Mutating a minibinder against acyl carrier protein

The target is acyl carrier protein from Gammaproteobacteria: MQSEMKQQVKNIITDCMAIQDLRVDDDMYLVDQLYLDSLDLIEIVLNLNEKFDIEIDGDEVAGFKTVSDIFQEVERLIAANCSVITEE

The starting binder is: QRIRRRYFRRRREKLDRIIRRLLRRFIKRGKISSEAAEKILESYARYLNNLSQNPPQGFLEELEEILKEDGVDEEDAEYFIRLLALALQRLEQQ

Predicted starting complex, target first:
């Protein structure tokens, strides 16, 4: 479950990268090592929102520095979403 | 100068995708009407045509009014505006 989520997140990040042969590791810096600009990060978030049916906050986007930061926020929102949505 | 024109065009293309994806998701989830989404795209096109004369704050205020008039929930409208404002902030760095 968590391993599958991480791979899905890595795939979405890779799709927005200019150099798709780069390996996406948890501790890599999104800007300095993966060469993603601020607009790329917003597109990644929109893809994540659609994929996982979540709503990553704009304030959180500004704070993303590493791949791991994205994992943690996605995991947090998926967990919160399951608590609220289980009625149906 | 030519490099700056290509850089701006490329960033505009990314911004176009962002606003359209936000609107598409809002429509798909029933948060906004297609009519309001069209008004937002028209306001966006006007903003882009007059970048030197139009500050992003005026554009964002117009969008807030469109969202409010359409009955978009306050939290959803805040989310939409916050993400778009972030994207516009980077466009202003020239």
């Amino acid at each position: 479950m968590q391993s599958e989520m991480k791979q899905q997140v890595k795939n979405i990040i890779t799709d927005c990268m200019a150099i798709q042969d780069l390996r996406v590791d948890d501790d890599m810096y999104l800007v300095d090592q993966l060469y993603l600009d601020s607009l790329d990060l917003i597109e990644i978030v929109l893809n994540l929102n659609e994929k996982f049916d979540i709503e990553i906050d704009g304030d959180e986007v500004a704070g993303f520095k590493t791949v791991s930061d994205i994992f943690q926020e996605v995991e947090r929102l998926i967990a919160a979403n399951c608590s609220v949505i289980t009625e149906e | 100068q030519r490099i700056r024109r290509r850089y701006f065009r490329r960033r505009r293309e990314k911004l176009d995708r962002i606003i359209r994806r936000l609107l598409r998701r809002f429509i798909k989830r029933g948060k906004i009407s297609s009519e309001a989404a069209e008004k937002i795209l028209e306001s966006y096109a006007r903003y882009l045509n007059n970048l030197s004369q139009n500050p992003p704050q005026g554009f964002l205020e117009e969008l807030e009014e469109i969202l409010k008039e359409d009955g978009v929930d306050e939290e959803d409208a805040e989310y939409f505006i916050r993400l778009l404002a972030l994207a516009l902030q980077r466009l202003e760095q020239q």

All structures and changes in binding described here come from computation, and none has been checked by measurement.

What happens when the binder takes K to R at position 14, in helix 1, and Y to S at position 79, in helix 4? The variant comes out ahead in the prediction. R14 keeps the lysine's salt bridges to the target's D37 and D40 and still rests against L39. Y79 lay across the target's E55 and I56, hydrogen bonding to N49 and the I56 backbone, whereas the small serine bonds to the backbone of G58. The binder's L83 also reaches V61, although salt bridges to E43 and D57 disappear. Neither mutation can be credited alone, and both are carried forward in the parent, the best design so far.

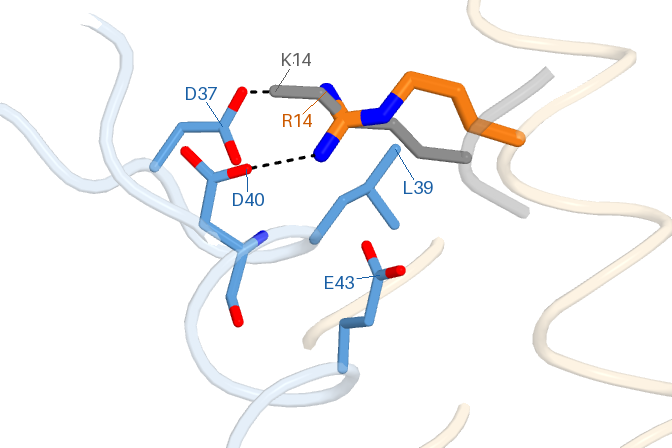
K to R at position 14 near the target's D37, L39, D40 and E43, with the old side chain gray, the new one orange and the target's residues blue. Only one of the repeated predictions is pictured each time, with dashes for its possible hydrogen bonds; the text counts only contacts that most of the models share.

What about R to Y at position 14, I to V at position 18 and S to K at position 79? This variant is expected to be a much weaker binder, and it cannot be placed reliably on the target. Tyrosine lacks the charge that paired with the target's D37 and D40, valine shortens a side chain that met L39, and lysine is far longer than the serine beside G58. Any of these could be responsible.

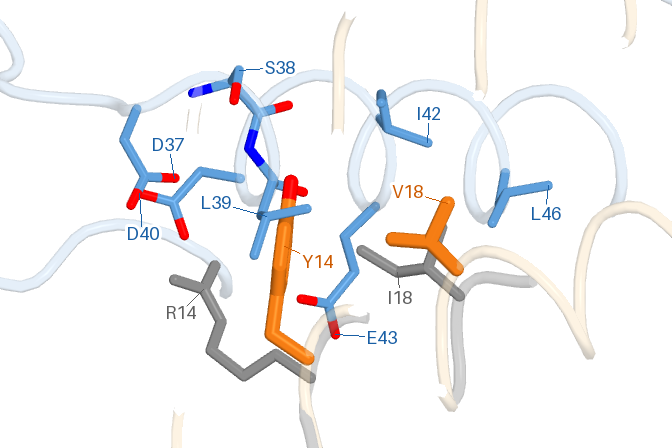
R to Y at position 14 and I to V at position 18, laid onto the parent's pose near the target's D37, L39, D40 and I42.

How does the binder respond to R to D at position 25, in helix 1, with K to L at loop position 31? It falls far behind in the prediction. R25 formed salt bridges with the target's D53 and E55 and hydrogen bonds to the backbone of N49 and I54. Aspartate only leans on L46, and the binder shifts its position. L31, like the lysine, just grazes E55. Losing positive charge beside an acidic loop is a plausible cause, but the trial cannot separate the mutations.

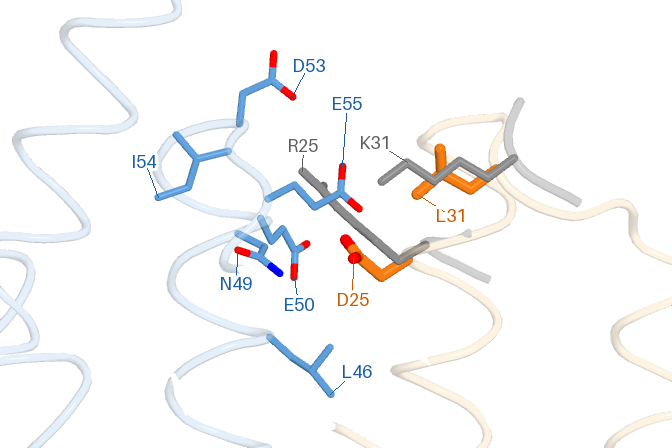
R to D at position 25 and K to L at position 31, with the target's N49, D53, I54 and E55.

What does L to F at position 83, in helix 4, do? Predicted affinity stays about level. Leucine sits against the target's G58 and V61, and the ring extends that contact to I42, V45 and D57. There seems to be room for an aromatic side chain, but the extra contact brings no clear gain, so the parent keeps leucine.

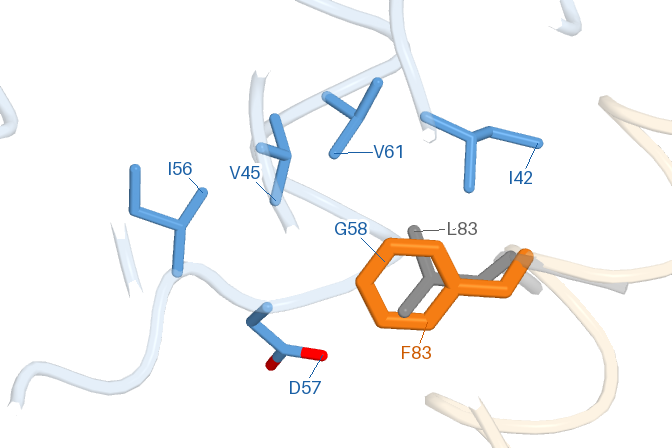
L to F at position 83, with the target's I42, V45, D57, G58 and V61.

What follows from R to S at position 5, I to Y at position 18 and R to S at position 21, all in helix 1? Together they are expected to reduce affinity sharply, and no dependable complex emerges. R5 had no lasting contact, but I18 met the target's L39, and R21 lay along L46, hydrogen bonded to N47 and paired with E50. Serine's short reach or tyrosine's bulk may be the difficulty.

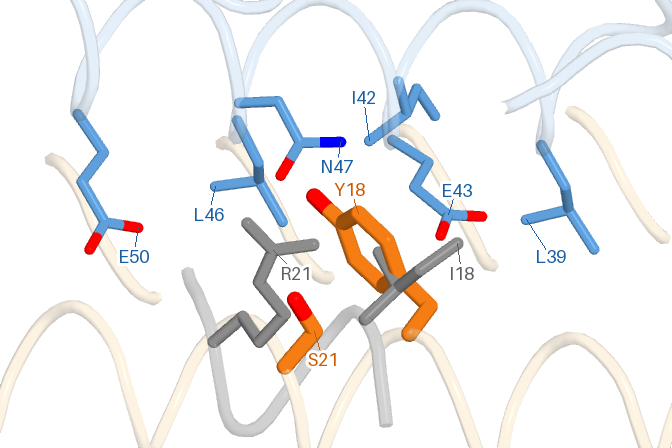
I to Y at position 18 and R to S at position 21, near the target's L39, E43, L46, N47 and E50.

And R to M at position 14 by itself? The prediction puts it far behind, with no trustworthy placement on the target. Methionine is long and flexible enough that it might cover the target's L39, but it cannot form salt bridges with D37 and D40. As this is the only mutation, it suggests that the positive charge matters here.

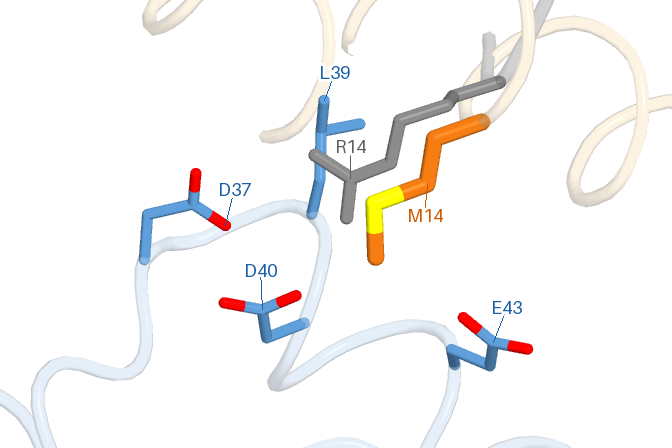
R to M at position 14, with the target's D37, L39, D40 and E43.

What is the effect of S to I at position 79? A much weaker binder is expected. Serine's hydrogen bond to the target's G58 backbone is gone, and isoleucine only brushes D57 and G58. New contacts from the binder's R17 and I18 to E43 do not compensate. A branched, nonpolar side chain probably suits this exposed backbone poorly, since both tyrosine and serine could hydrogen bond to the loop.

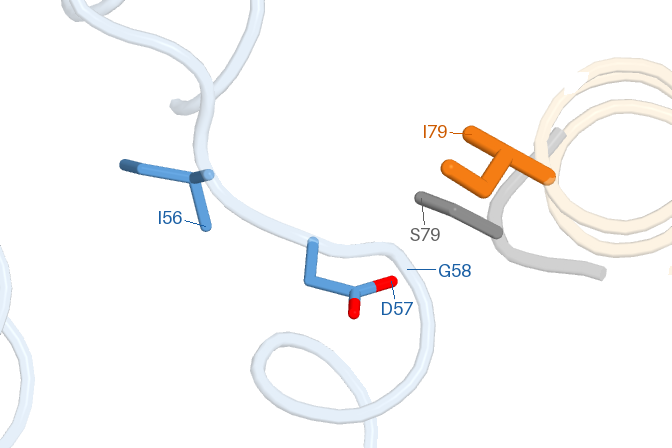
S to I at position 79, with the target's I56, D57 and G58.

How do R to Q at position 21 and A to G at position 87, in helix 4, fare together? They come out far behind in the prediction. Glutamine preserves the contact with the target's L46 and the hydrogen bond to N47, but loses the salt bridge to E50, which the binder's R25 picks up. Position 87 hardly meets the target either way, yet the binder's S79 and R82 both lose contact with G58. Glycine may loosen helix 4, or the missing charge may be the cause.

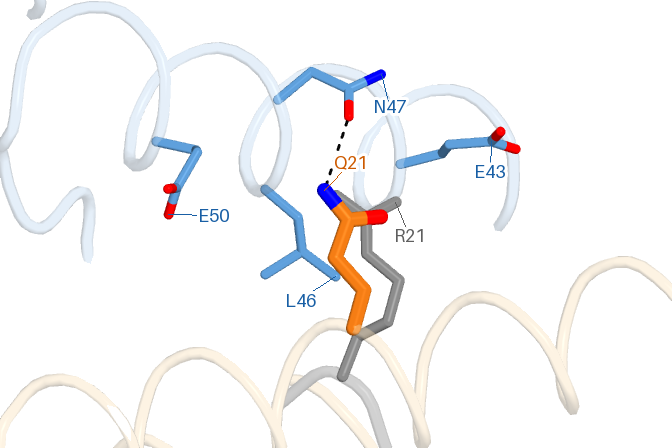
R to Q at position 21, with the target's E43, L46, N47 and E50.

What if R to K at position 20, in helix 1, accompanies R to D at position 25? Expected affinity is little changed, and the parent stays. Neither new residue holds a steady contact, while the binder's R29 trades its salt bridge with the target's D53 for a hydrogen bond to the I54 backbone, once a partner of R25. So R25 can be dispensable despite its extensive contacts. The earlier drop may have come from leucine at position 31 or from that particular combination.

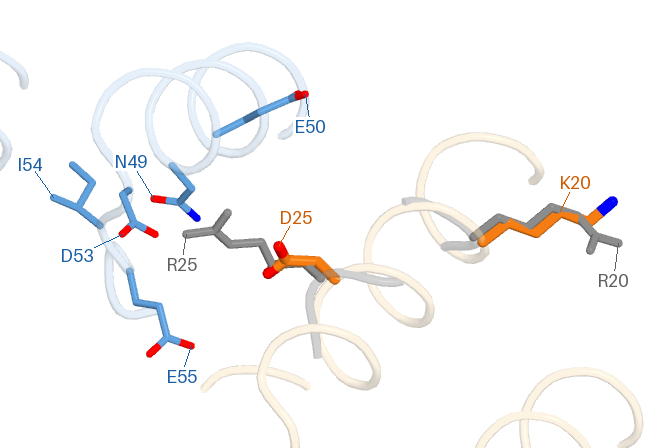
R to D at position 25 and R to K at position 20, with the target's N49, E50, D53, I54 and E55.

What comes of R to Q at position 2 and L to A at position 22, both in helix 1? The pair is expected to reduce affinity greatly. Position 2 has no stable contact before or after. L22 pressed against the target's L46, which alanine scarcely reaches, and the contacts of helix 4 rearrange too. Lost hydrophobic packing is the likelier explanation, though it is not isolated.

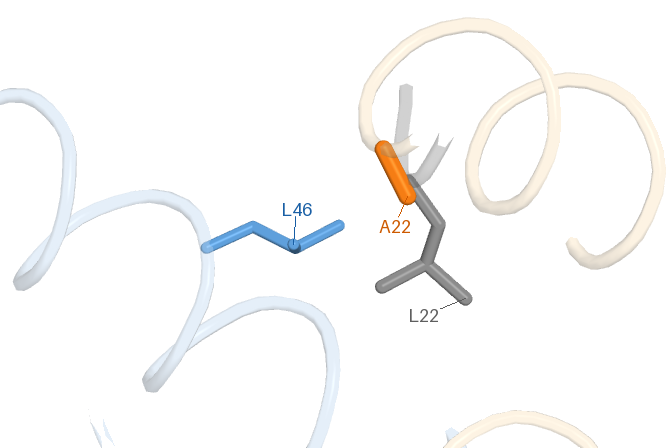
L to A at position 22, with the target's L46.

How about I to L at position 3, in helix 1, and R to L at position 82, in helix 4? The prediction has this variant roughly even with the parent, and it is not kept. Position 3 stays out of contact. L82 lies against the target's G58 and D59 as arginine did, without the salt bridge to D59, so that charge pair appears to be optional.

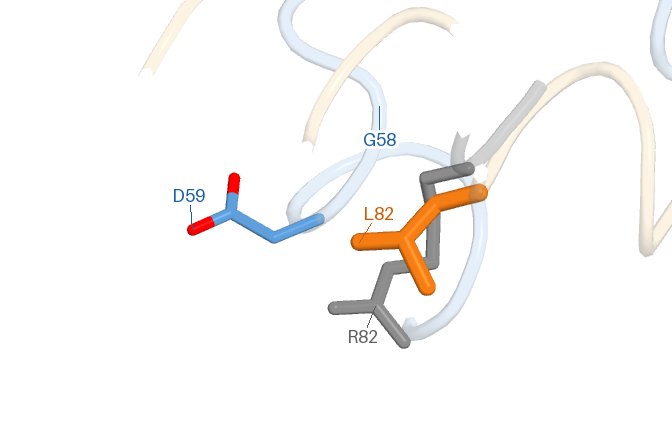
R to L at position 82, with the target's G58 and D59.

What happens with R to H at position 14, K to R at position 31 and E to K at position 75, in helix 4? The result is expected to be a far weaker binder, and its position on the target is uncertain. K31 and E75 had only glancing contacts with the target's E55 and D57. Histidine is shorter than arginine and mostly uncharged at neutral pH, so it is a poor partner for D37 and D40. That reading fits the methionine result, although the other mutations may contribute.

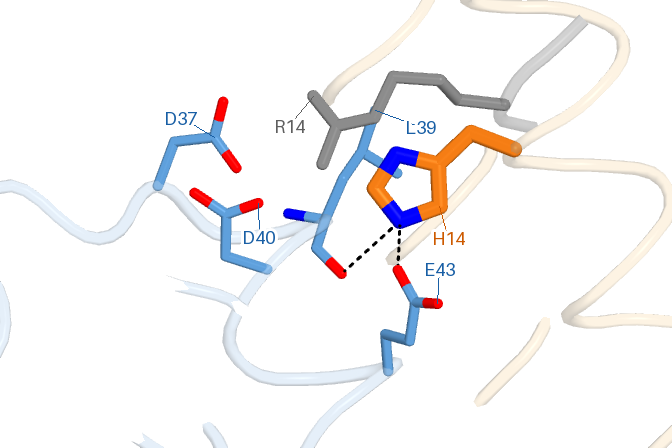
R to H at position 14, with the target's D37, L39, D40 and E43.

What does R to K at position 29, in helix 1, change? Predicted binding is much the same. Arginine paired with the target's D53 and E55, while lysine keeps the D53 salt bridge and rests against E55. Either positive side chain seems to serve, and the parent retains arginine.

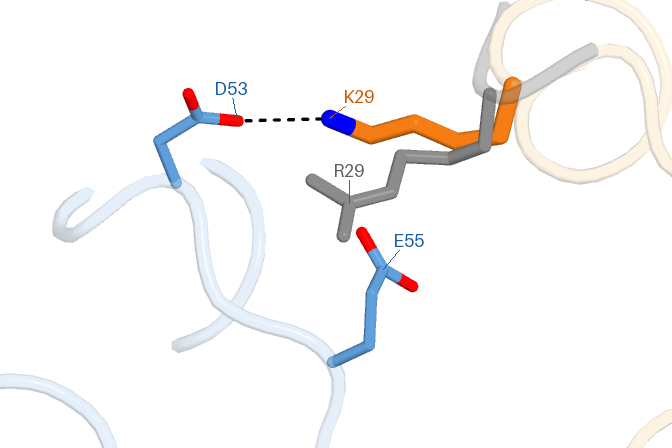
R to K at position 29, with the target's D53 and E55.

What about R to L at position 11, in helix 1, Q to E at loop position 53 and R to E at position 90, in helix 4? This set is expected to enhance affinity. R11 hydrogen bonded to the target's S38 and lay on L39, which leucine only skims. R90 had no steady contact in the parent, but E90 settles against D37, S38 and L39 and hydrogen bonds to both the side chain and backbone of S38. The binder's position 53 remains out of contact. Glutamate can cap the start of a helix, where S38 lies, which may outweigh repulsion from D37. No mutation is isolated, and all three pass into the new parent.

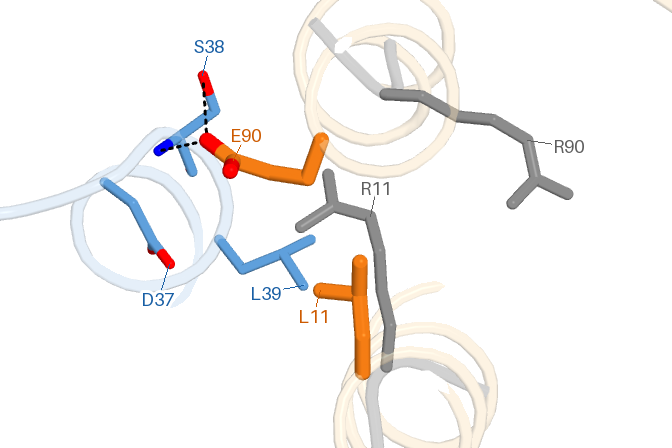
R to E at position 90 and R to L at position 11, with the target's D37, S38 and L39.

How does this parent take R to Q at position 29 with L to F at position 83? It comes out behind in the prediction. Glutamine replaces the salt bridges to the target's D53 and E55 with a hydrogen bond to E55. F83 spreads over I42, V45, L46, D57 and G58 but leaves V61, and the binder's S79 switches from the G58 backbone to D57. Phenylalanine made little difference earlier, so the lost charge is the likelier cause, though the parent has changed since then.

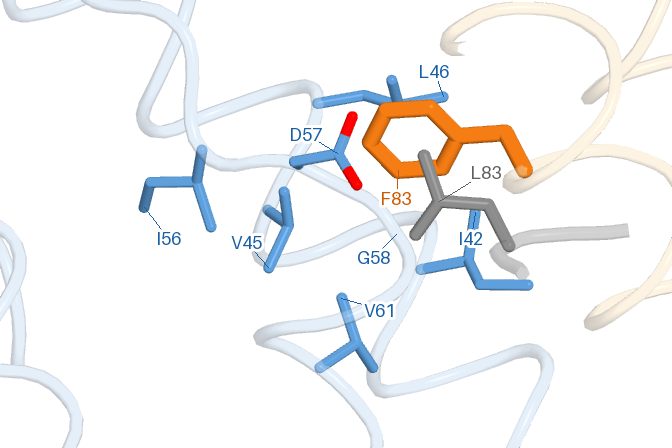
L to F at position 83, with the target's I42, V45, L46, D57, G58 and V61.

What is the result of L to R at position 83? Affinity is expected to drop steeply, and the binder has no reliable predicted placement. Leucine faced the target's G58 and V61, on a largely nonpolar patch that also accommodated phenylalanine. Burying a charge there is probably costly, even on so acidic a target.

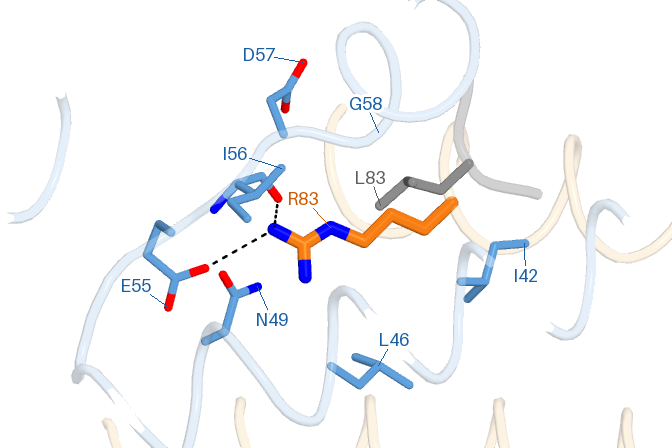
L to R at position 83, near the target's I42, L46, I56, D57 and G58.

What does E to R at position 78, in helix 4, do? This variant is expected to be a stronger binder. E78 sat close to the target's D59, negative beside negative, and arginine forms a salt bridge with it instead. Turning repulsion into attraction is the likely reason, and R78 is carried forward.

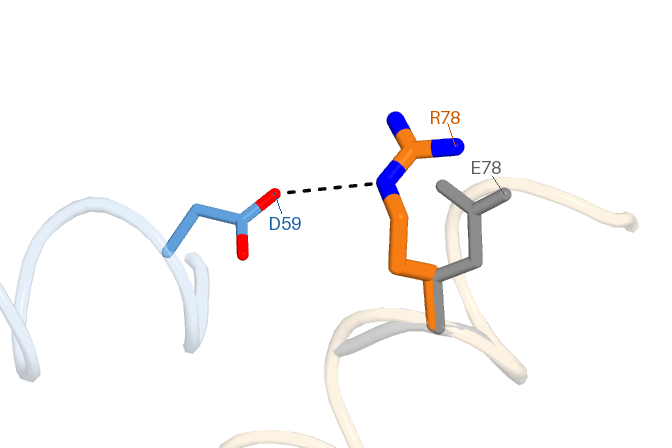
E to R at position 78, with the target's D59.

And K to H at position 31? The prediction shows no clear difference, so lysine stays. Histidine exchanges the salt bridge to the target's E55 for a hydrogen bond and close packing, while the binder's R25 moves its salt bridge from E55 to D53. A polar partner for E55 appears to be enough here.

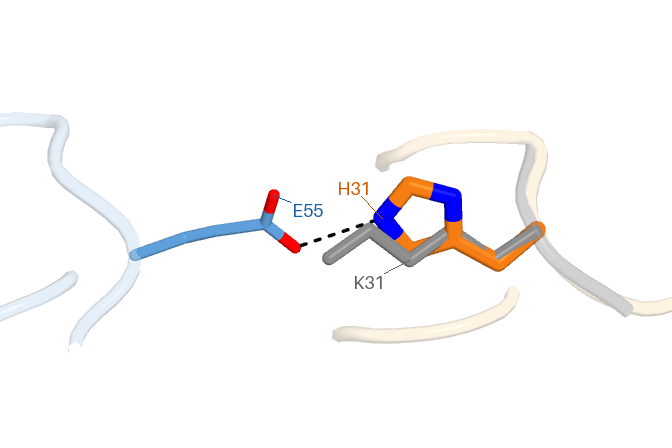
K to H at position 31, with the target's E55.

The best design overall combines L11, R14, E53, R78, S79 and E90, and it comes out far ahead of the start in the prediction, with a confidently modelled interface. Its sequence is: QRIRRRYFRRLRERLDRIIRRLLRRFIKRGKISSEAAEKILESYARYLNNLSENPPQGFLEELEEILKEDGVDEEDARSFIRLLALALQELEQQ

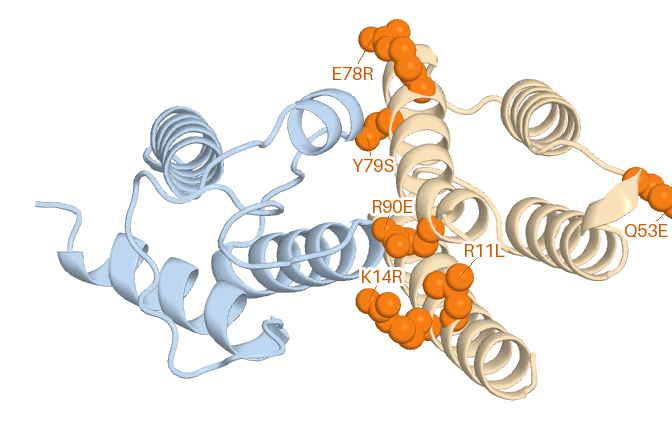
The whole final complex, with the target pale blue, the binder pale orange and the side chains that differ from the start as orange spheres.

What does this target want from a binder? The predictions favor a nonpolar center bordered by positive charges, presented by helices 1 and 4. In the center, the binder's L15, I18, L22, L83 and L86 cover the target's L39, I42, L46 and V61. Position 83 can take leucine or phenylalanine, with no gain from the larger ring.

At the border, the clearest preference is for a long, positive side chain at binder position 14, facing the target's D37 and D40. Arginine at 78 is favored opposite D59, and less direct evidence supports arginine at 21 for E50 and arginine or lysine at 29 for D53 and E55. The charges at 25, 31 and 82 can each be given up in some settings. Hydrogen bonding also features, with serine at 79 meeting the G58 backbone and glutamate at 90 meeting S38, although each arrived alongside other mutations.

The predictions argue against an uncharged residue at binder position 14, an acid at 78, isoleucine at 79 and arginine at 83. Shortening L22, placing leucine at 31 and placing glycine at 87 also call for caution, though each was tried only in combination.